Design review of a minibinder against archease

The site on this archease, from a Candidatus Woesearchaeota archaeon, poses a problem of mixed chemistry. Exposed hydrophobic side chains sit among carboxylates and amides on a helical face bordered by strands and loops, so a binder has to cover the nonpolar surface while accommodating the polar groups around it. The starting design is a helical minibinder of 80 residues. Every structure here is computed, and every statement about binding comes from a predicted interface rather than a measurement.

Target sequence: MRKTMKSKASEKPSTKKQKLNKDSKPYEYLQHTADCKFKAYGKTIEEMFSNAALAMFNIIVDTTTISPLVIKEINVCGDDEYQLLYNFLEQLLFLIDTESFLLHSIIELTIEGKVLHAKVYGDCKIENYETHGDIKAVTYNEMEVTDEYVQVVMDL

Starting design: SKEELRAELQRLTREFREVAKALLKVPSRMSESDKRLFEEVRADALPILQAAANSEDALREAIGYLRRAIEILEKILAAV

In silico complex, binder last:
């Protein structure tokens, strides 16, 4: 004796979520198996690079919690946009590991030819913050530099 | 080749960051002279790394510097 039950349970329409315009958000995280992959968006390469720095630090800490107590100057060169992005993000990792620096915001970032200059706000007291991740390296793996976004994979 | 030098620099940069990070977790275990040496090594490293993209000679200088710097910091860490 077998009864087949029909459920009258209706699927509720999902709560309408406010759609974020892809061009208006500074970054997004993408699924990746062993590492972290993100896209950082912008209307300019400077904006995309700035949002890539924020995305990278948000792997480690909520950057909105960082007190903007110090200014750091970043100076890097690169033969192309990929190398420039790599060297920029790597220098920020260097500041984390050697000066306990955590990023709050980008004050300015300029790219002229093969040279990047940036000024950033943050704090050199990593021990004062609740961190939730760590990064071993920036990689060139699956790196993209486009007119709308950059994509970077971090080795965690 | 230039590609091989860049790969070596990236590897050494990762090693340097790892040992520096380990020392920053245990500052009270370093002697005062080791703290000063650690600070000097850190302060010198960033300008050298910033210059490394400028030429193959600058790449080689950065590699040589990081090898020496890592040896120094590993000795400090071993003494902690």
């Amino acid at each position: 004796m077998r009864k087949t039950m029909k459920s009258k349970a209706s699927e509720k329409p999902s709560t309408k979520k406010q759609k974020l315009n892809k061009d208006s958000k500074p970054y997004e995280y993408l699924q990746h198996t062993a590492d972290c992959k993100f896209k950082a968006y912008g209307k300019t390469i400077e904006e995309m690079f700035s949002n890539a720095a924020l995305a990278m630090f948000n792997i480690i800490v909520d950057t909105t919690t960082i007190s903007p107590l110090v200014i750091k100057e970043i100076n890097v060169c690169g033969d192309d946009e990929y190398q420039l992005l790599y060297n920029f993000l790597e220098q920020l990792l260097f500041l984390i590991d050697t000066e306990s620096f955590l990023l709050h915001s980008i004050i300015e970032l300029t790219i002229e030819g093969k040279v990047l200059h940036a000024k950033v706000y943050g704090d050199c007291k990593i021990e004062n913050y609740e961190t939730h991740g760590d990064i071993k390296a920036v990689t060139y793996n699956e790196m993209e530099v486009t007119d709308e976004y950059v994509q970077v994979v971090m080795d965690l | 080749s230039k590609e091989e030098l860049r790969a070596e620099l990236q590897r050494l940069t990762r090693e340097f960051r790892e040992v520096a990070k380990a020392l920053l977790k245990v500052p009270s275990r370093m002697s005062e002279s080791d703290k000063r040496l650690f600070e000097e090594v850190r302060a010198d490293a960033l300008p050298i790394l910033q210059a490394a993209a400028n030429s193959e000679d600058a790449l080689r200088e950065a590699i040589g510097y990081l090898r020496r710097a890592i040896e120094i910091l590993e000795k400090i860490l071993a003494a902690v």

The binder's first helix lies along the target from Asp79, past Phe94, to Asp97 and Thr98. Its second helix meets Gln91 and Phe94, and the loop that follows reaches Cys77 on a target strand. Each variant is one replacement in the running best, initially the starting design, and is compared with it.

Variant 1. When introduced into this binder, p.Arg6Glu has little predicted effect on binding. Arg6, in the first helix, forms a salt bridge with target Asp79 and a hydrogen bond to Gln83. Glutamate keeps the hydrogen bond but puts a negative charge near Asp79. That the reversal is tolerated suggests this salt bridge contributes little. The running best keeps Arg6.

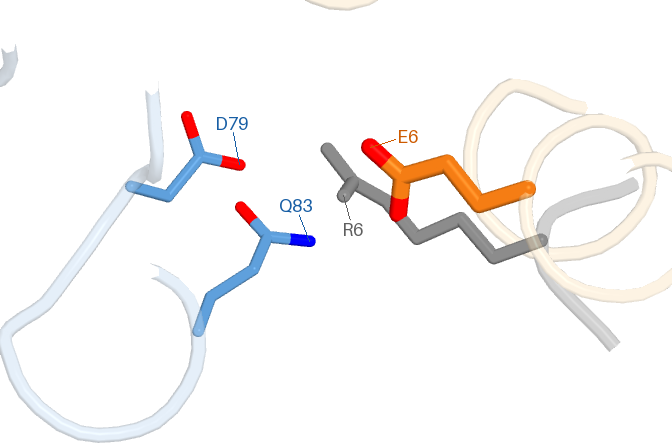
Close-up of p.Arg6Glu with target Asp79 and Gln83, showing the old side chain in gray, the new one in orange and target residues in blue. Dashes in these pictures mark polar contacts in a single prediction; the description keeps to bonds found in a majority of the models.

Variant 2. In the p.Phe16Ser variant, the binder's predicted hold on the target is much weaker. Phe16, midway along the first helix, rests against target Phe94 and Thr98. With serine there is no reliable model of the complex, probably because a small polar side chain cannot cover this nonpolar patch. Phe16 stays.

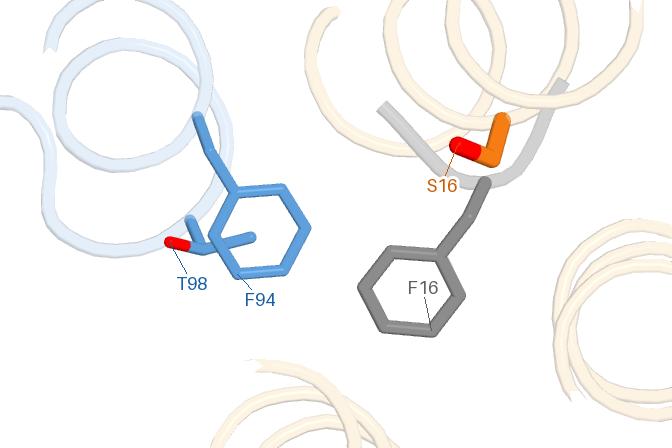
Close-up of p.Phe16Ser with target Phe94 and Thr98.

Variant 3. With p.Ala20Asn, the binder is predicted to bind more loosely. Ala20 of the first helix lies against target Thr98, as does the asparagine. Binder Leu24, however, loses Thr98, and Arg17 loses its salt bridge to target Glu90, despite new hydrogen bonds to Tyr86 and the Ile135 backbone of the target. The larger side chain may shift how the helix sits. Alanine is retained.

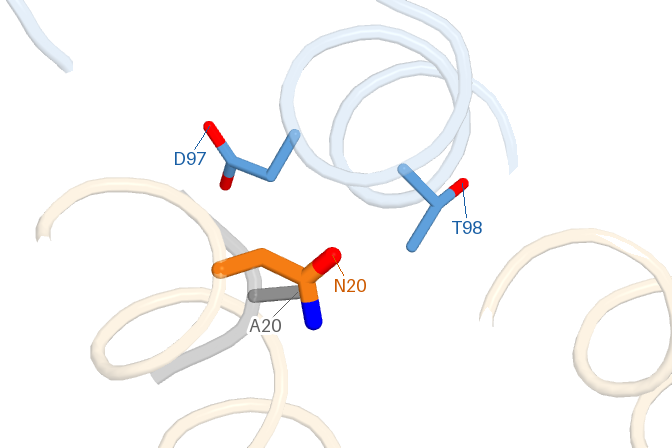
Close-up of p.Ala20Asn with target Asp97 and Thr98.

Variant 4. The expected effect of p.Arg17Asn on affinity is strongly detrimental. Arg17, in the first helix, pairs its charge with target Glu90 and Asp97, lies along Leu93 and Phe94, and hydrogen-bonds to the Lys136 backbone. Arginine suits this mixed surface, with a nonpolar stem and a charged tip. Short, neutral asparagine presumably supplies neither the reach nor the charge, and the variant finds no dependable binding position. It is set aside.

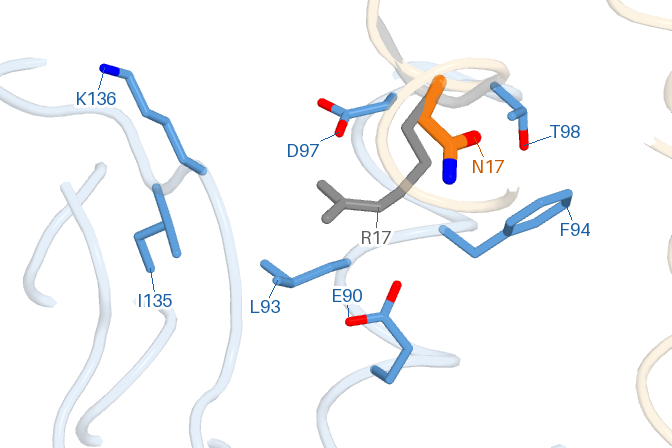
Close-up of p.Arg17Asn, with the variant laid onto the earlier design's pose, among target Glu90, Leu93, Phe94, Asp97, Thr98, Ile135 and Lys136.

Variant 5. Introducing p.Phe16His greatly impairs predicted binding. Histidine offers a ring where binder Phe16 meets target Phe94 and Thr98, yet the complex again cannot be modelled with confidence. The imidazole is smaller and more polar than a phenyl ring, which suggests that this position needs hydrophobic bulk and that aromaticity is not enough. The running best is unchanged.

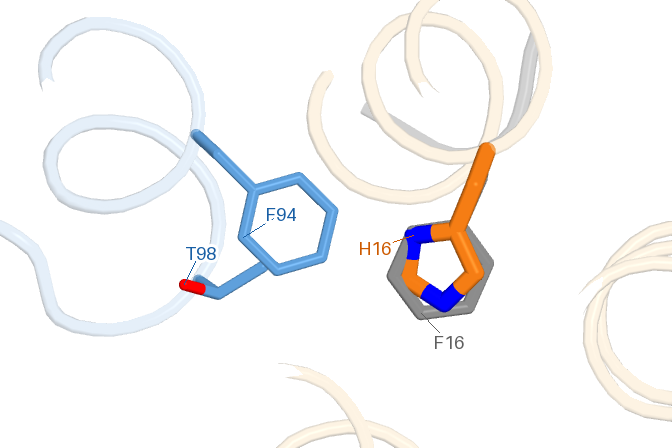
Close-up of p.Phe16His with target Phe94 and Thr98.

Variant 6. In the p.Gln50Leu variant, the modelled hold on the target is far weaker. Gln50, in the second helix, touches target Asn75 and Gln91 and hydrogen-bonds to the latter. Leucine keeps both neighbours and adds Val76, but cannot form the hydrogen bond. Extra nonpolar contact seems a poor exchange for an amide among the target's amides. Gln50 stays.

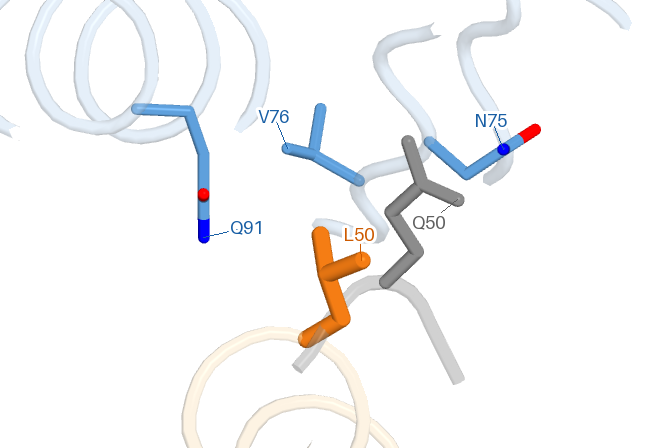
Close-up of p.Gln50Leu with target Asn75, Val76 and Gln91.

Variant 7. With p.Ala52Thr, the binder is predicted to bind more tightly. Ala52, in the loop after the second helix, has no lasting contact with the target, and threonine only grazes Cys77. Nearby, binder Ala53 leaves Cys77 while Asn54 gains a hydrogen bond to target Asp79. The benefit may therefore come from a repositioned loop. This variant becomes the running best.

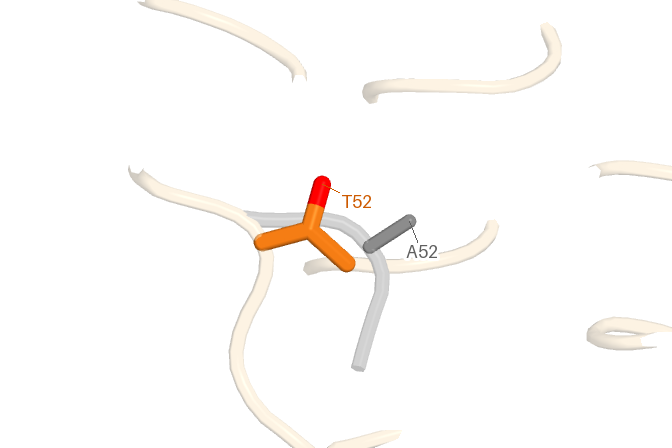
Close-up of p.Ala52Thr, with no target residue near enough to be drawn.

Variant 8. The expected effect of p.Ala20Val on affinity is strongly detrimental. Valine meets target Asp97 where alanine met Thr98. Binder Phe16 also loses Thr98, Arg17 loses its salt bridge to Glu90, and Lys21 loses a backbone hydrogen bond to Asp97. Since polar asparagine and nonpolar valine both disturb this stretch of helix, size is the likely problem. Ala20 remains.

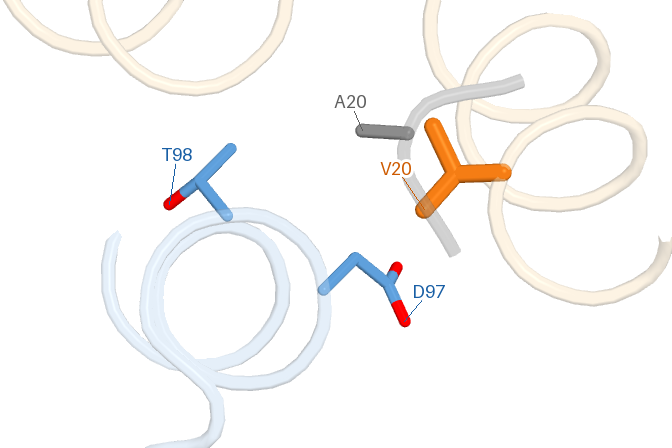
Close-up of p.Ala20Val with target Asp97 and Thr98.

Variant 9. When introduced into this binder, p.Leu46Phe sharply impairs predicted binding. Leu46, in the second helix, nestles against target Gln91 and Phe94. Phenylalanine keeps these and reaches Leu95, but hydrogen bonds from binder Lys21, Gln50 and Asn54 to target Asp97, Gln91 and Asp79, respectively, disappear. The rigid ring may be too bulky to let the rest of the binder settle. Leucine is kept.

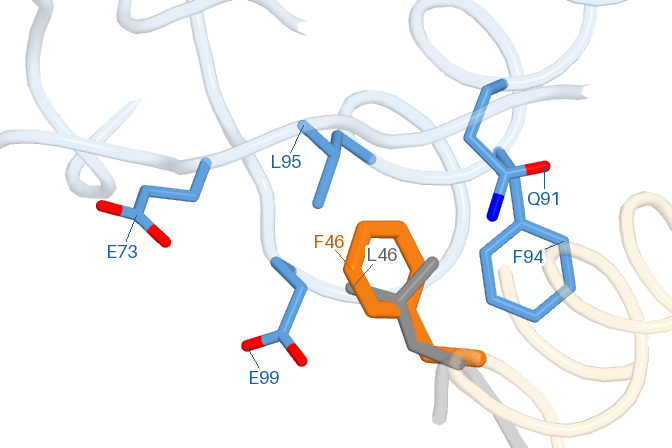
Close-up of p.Leu46Phe with target Glu73, Gln91, Phe94, Leu95 and Glu99.

Variant 10. In the p.Ala51Asn variant, the predicted hold on the target is stronger. This loop alanine makes no consistent target contact, and asparagine merely brushes Cys77. The gains lie elsewhere: binder Gln10 forms hydrogen bonds to target Asn87 and Tyr140, and Leu46 reaches Leu95. An indirect adjustment of the fit is plausible, though the contacts do not show how. Asn51 joins Thr52 in the running best.

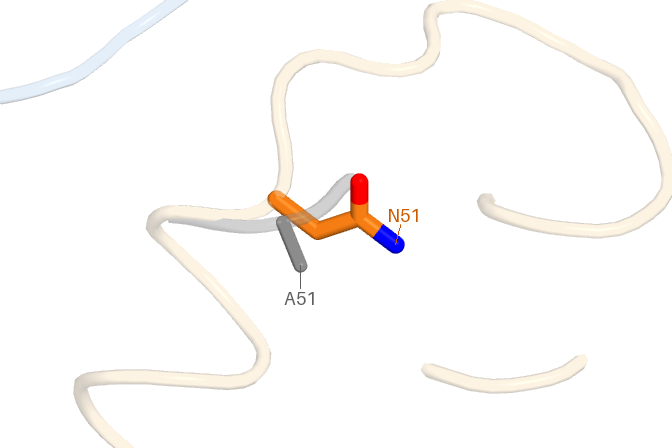
Close-up of p.Ala51Asn, with no target residue near enough to be drawn.

Variant 11. With p.Asn54Phe, the binder is predicted to bind far more loosely. Loop residue Asn54 lies against target Cys77 and hydrogen-bonds to Asp79, whereas phenylalanine keeps no stable contact. Binder Gln10 also trades Asn87 and Tyr140 for a hydrogen bond to target Tyr86. Losing the polar link to Asp79 probably unsettles this end of the interface. Asn54 stays.

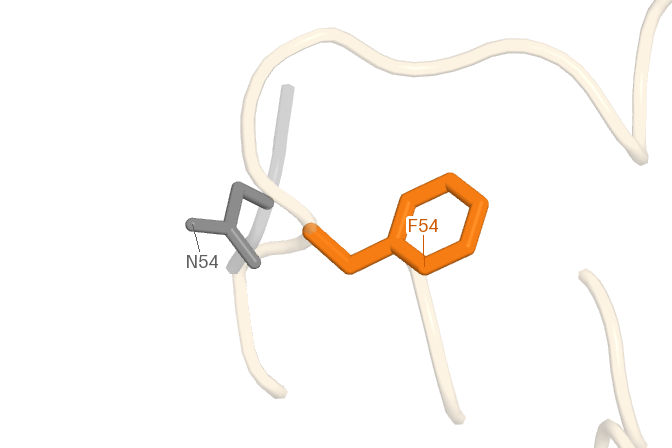
Close-up of p.Asn54Phe, with the old binder laid onto the new pose and no target residue near enough to be drawn.

Variant 12. The expected effect of p.Leu46Tyr on affinity is strongly detrimental. Tyrosine in the second helix keeps target Phe94 and Leu95 and adds a hydrogen bond to the Glu73 backbone, but gives up leucine's contact with Gln91. Binder Gln10 loses its hydrogen bonds, and Thr13 leaves target Glu90. As with phenylalanine, a large ring appears to gain locally while disturbing the wider fit. The replacement is dropped.

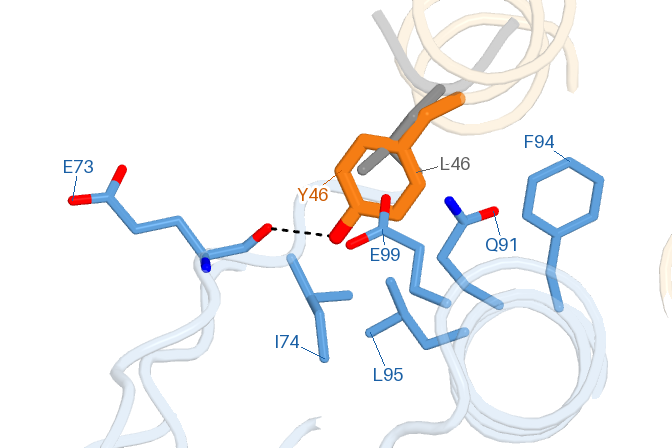
Close-up of p.Leu46Tyr with target Glu73, Ile74, Gln91, Phe94, Leu95 and Glu99.

Variant 13. Introducing p.Gln50Ala severely impairs predicted binding. In the running best, Gln50 hydrogen-bonds to both target Gln91 and the Glu73 backbone, linking a helix and a strand. Alanine only skims Asn75, Val76, Cys77 and Gln91. Small alanine and larger leucine both lack the amide, which points to hydrogen bonding as the requirement. Glutamine is retained.

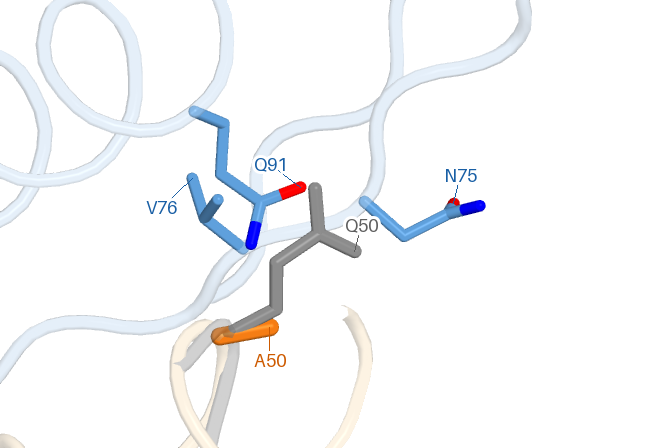
Close-up of p.Gln50Ala, with the old binder laid onto the new pose, beside target Asn75, Val76 and Gln91.

Variant 14. In the p.Lys21Tyr variant, the computed hold on the target is much weaker. Lys21, in the first helix, forms salt bridges with target Asp97 and Asp134, and its backbone hydrogen-bonds to that of Asp97. Tyrosine yields no trustworthy arrangement of the complex. This acidic corner probably needs a flexible positive side chain, although the ring's bulk may also interfere. Lys21 stays.

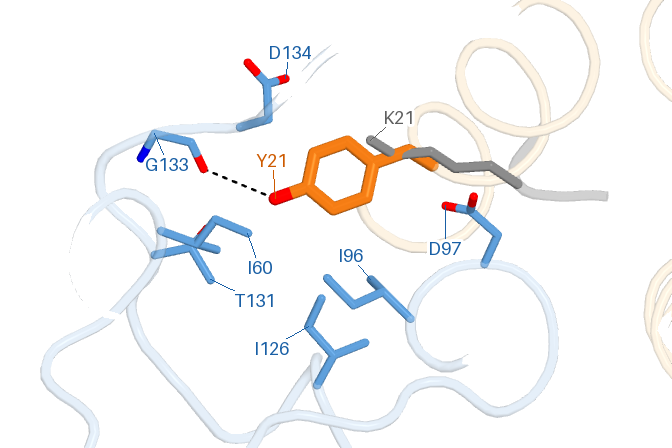
Close-up of p.Lys21Tyr with target Ile60, Ile96, Asp97, Ile126, Thr131, Gly133 and Asp134.

Variant 15. With p.Gln10Asn, the binder is predicted to bind more tightly. Gln10, in the first helix, rests on target Tyr86 and hydrogen-bonds to Asn87 and Tyr140. The shorter asparagine keeps only Tyr86, and binder Thr13 loses touch with target Glu90. These contacts do not explain the gain, but they suggest that the Gln10 hydrogen bonds are dispensable. Asn10 enters the running best alongside Asn51 and Thr52.

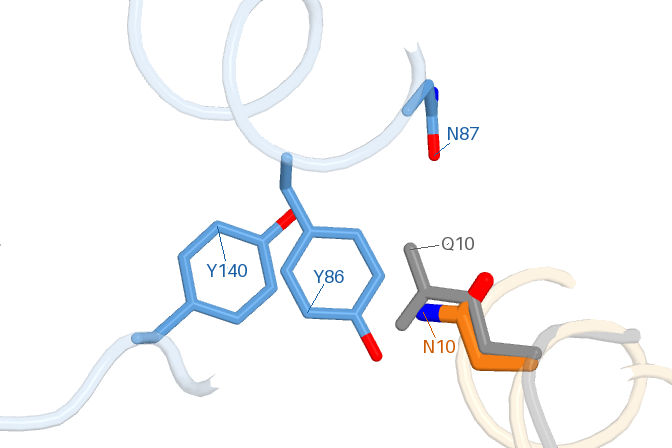
Close-up of p.Gln10Asn with target Tyr86, Asn87 and Tyr140.

Variant 16. The expected effect of p.Asn54Phe on affinity, now with Asn10 present, is strongly detrimental. This time the ring does lie against target Cys77, but it still cannot replace asparagine's hydrogen bond to Asp79. That loss is common to both backgrounds, strengthening the inference that the loop needs a hydrogen-bond donor here. The running best keeps Asn54.

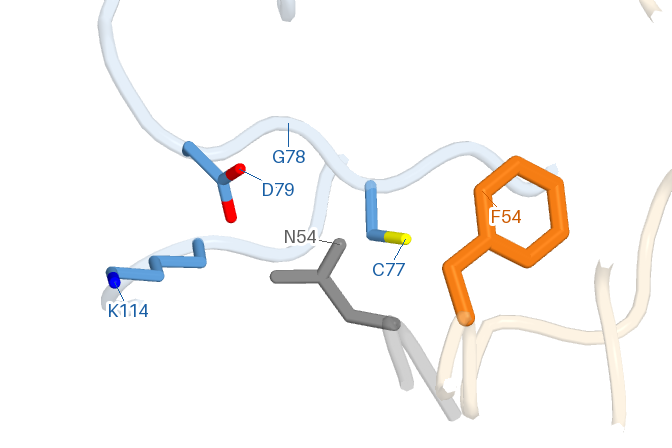
Close-up of p.Asn54Phe with target Cys77, Gly78, Asp79 and Lys114.

Variant 17. When introduced into this binder, p.Phe16Met leaves predicted binding about the same. Methionine maintains contact with target Phe94 but not Thr98, while binder Arg17 gains a hydrogen bond to the target's Ile135 backbone. Set beside serine and histidine, this suggests that a sizeable hydrophobic side chain suffices, with or without a ring. With no clear advantage to methionine, Phe16 remains.

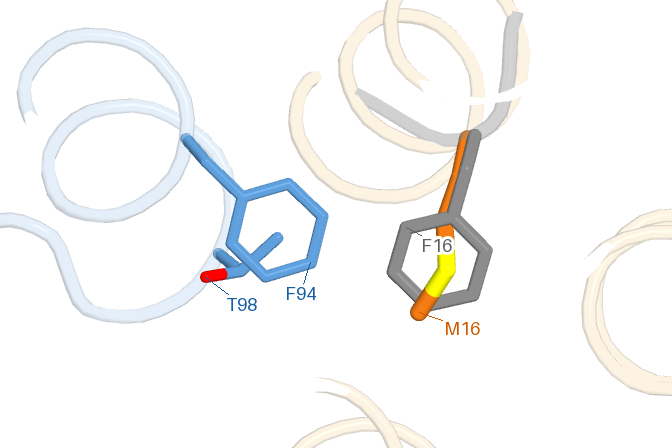
Close-up of p.Phe16Met with target Phe94 and Thr98.

Variant 18. In the p.Lys2Ala variant, the predicted hold on the target is far weaker. Lys2, at the start of the first helix, forms a salt bridge with target Asp79, while alanine makes no sustained contact. Binder Arg6 also loses target Gln83 and Thr13 loses Phe94, which a new salt bridge from Arg42 to target Glu99 apparently fails to offset. Lys2 may anchor this end of the helix, and it is kept.

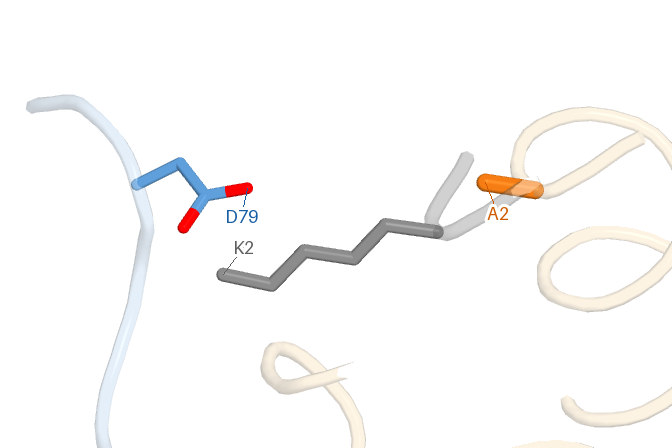
Close-up of p.Lys2Ala with target Asp79.

Variant 19. With p.Gln50Leu, now alongside Asn10, Asn51 and Thr52, the binder is predicted to bind far more loosely. Leucine forfeits the hydrogen bonds to target Glu73 and Gln91 and meets Phe94 instead. Binder Leu46 loses Gln91 and Leu95, Leu49 loses Phe94, and Asn51 moves onto Gln91 and the Cys77 backbone. The second helix seems to slip without the glutamine's amide. The running best is unchanged.

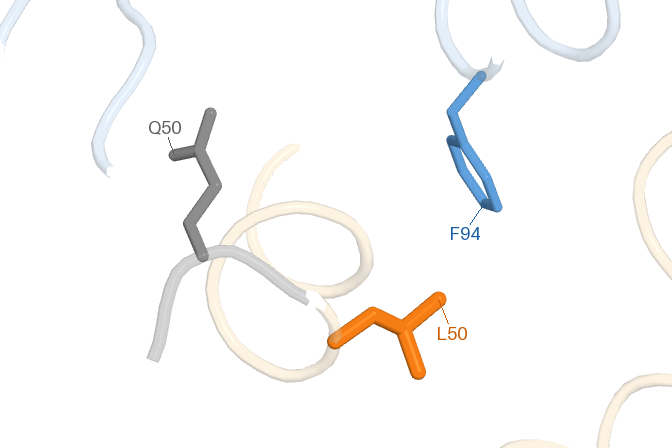
Close-up of p.Gln50Leu, with the old binder laid onto the new pose, beside target Phe94.

The best design overall is variant 15, which carries p.Gln10Asn/p.Ala51Asn/p.Ala52Thr. It is predicted to bind far better than the starting design, and its interface is modelled with confidence. In this model, binder Thr52 has settled against target Asn75, Val76, Cys77 and Val115.

Final design: SKEELRAELNRLTREFREVAKALLKVPSRMSESDKRLFEEVRADALPILQNTANSEDALREAIGYLRRAIEILEKILAAV

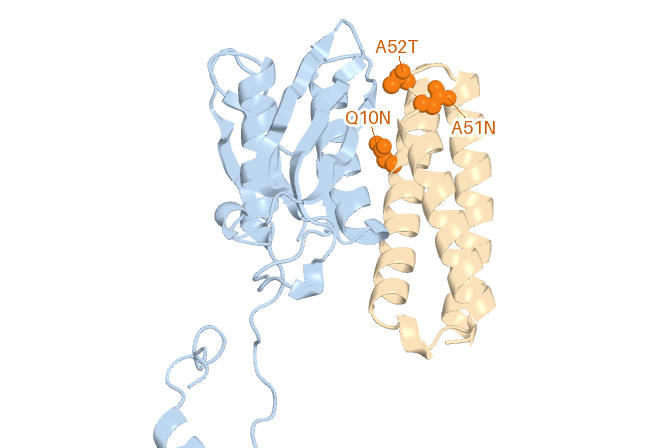
The whole final complex, with the target in pale blue, the binder in pale orange and the side chains that differ from the start as orange spheres.

The predictions favor a hydrophobic center held in place by specific polar contacts. Over target Phe94, the binder needs a sizeable nonpolar side chain at position 16, either phenylalanine or methionine, and does better with leucine than with an aromatic ring at 46. Beside target Thr98, position 20 is best kept as small as alanine.

Around that center, the models favor long positive side chains: Arg17 for target Glu90 and Asp97, Lys21 for Asp97 and Asp134, and Lys2 for Asp79. The charge at binder position 6 appears to matter much less. Amides suit position 50, facing target Gln91 and the Glu73 backbone, and position 54, facing Asp79. Threonine at 52 and asparagine at 51 and 10 each improve predicted binding, though the reasons are less certain.

The changes to avoid, on these predictions, are polar side chains at binder position 16, added bulk at 20 or 46, loss of the positive charge at 2, 17 or 21, and nonpolar replacements for the amides at 50 and 54, even when they bring new local contacts.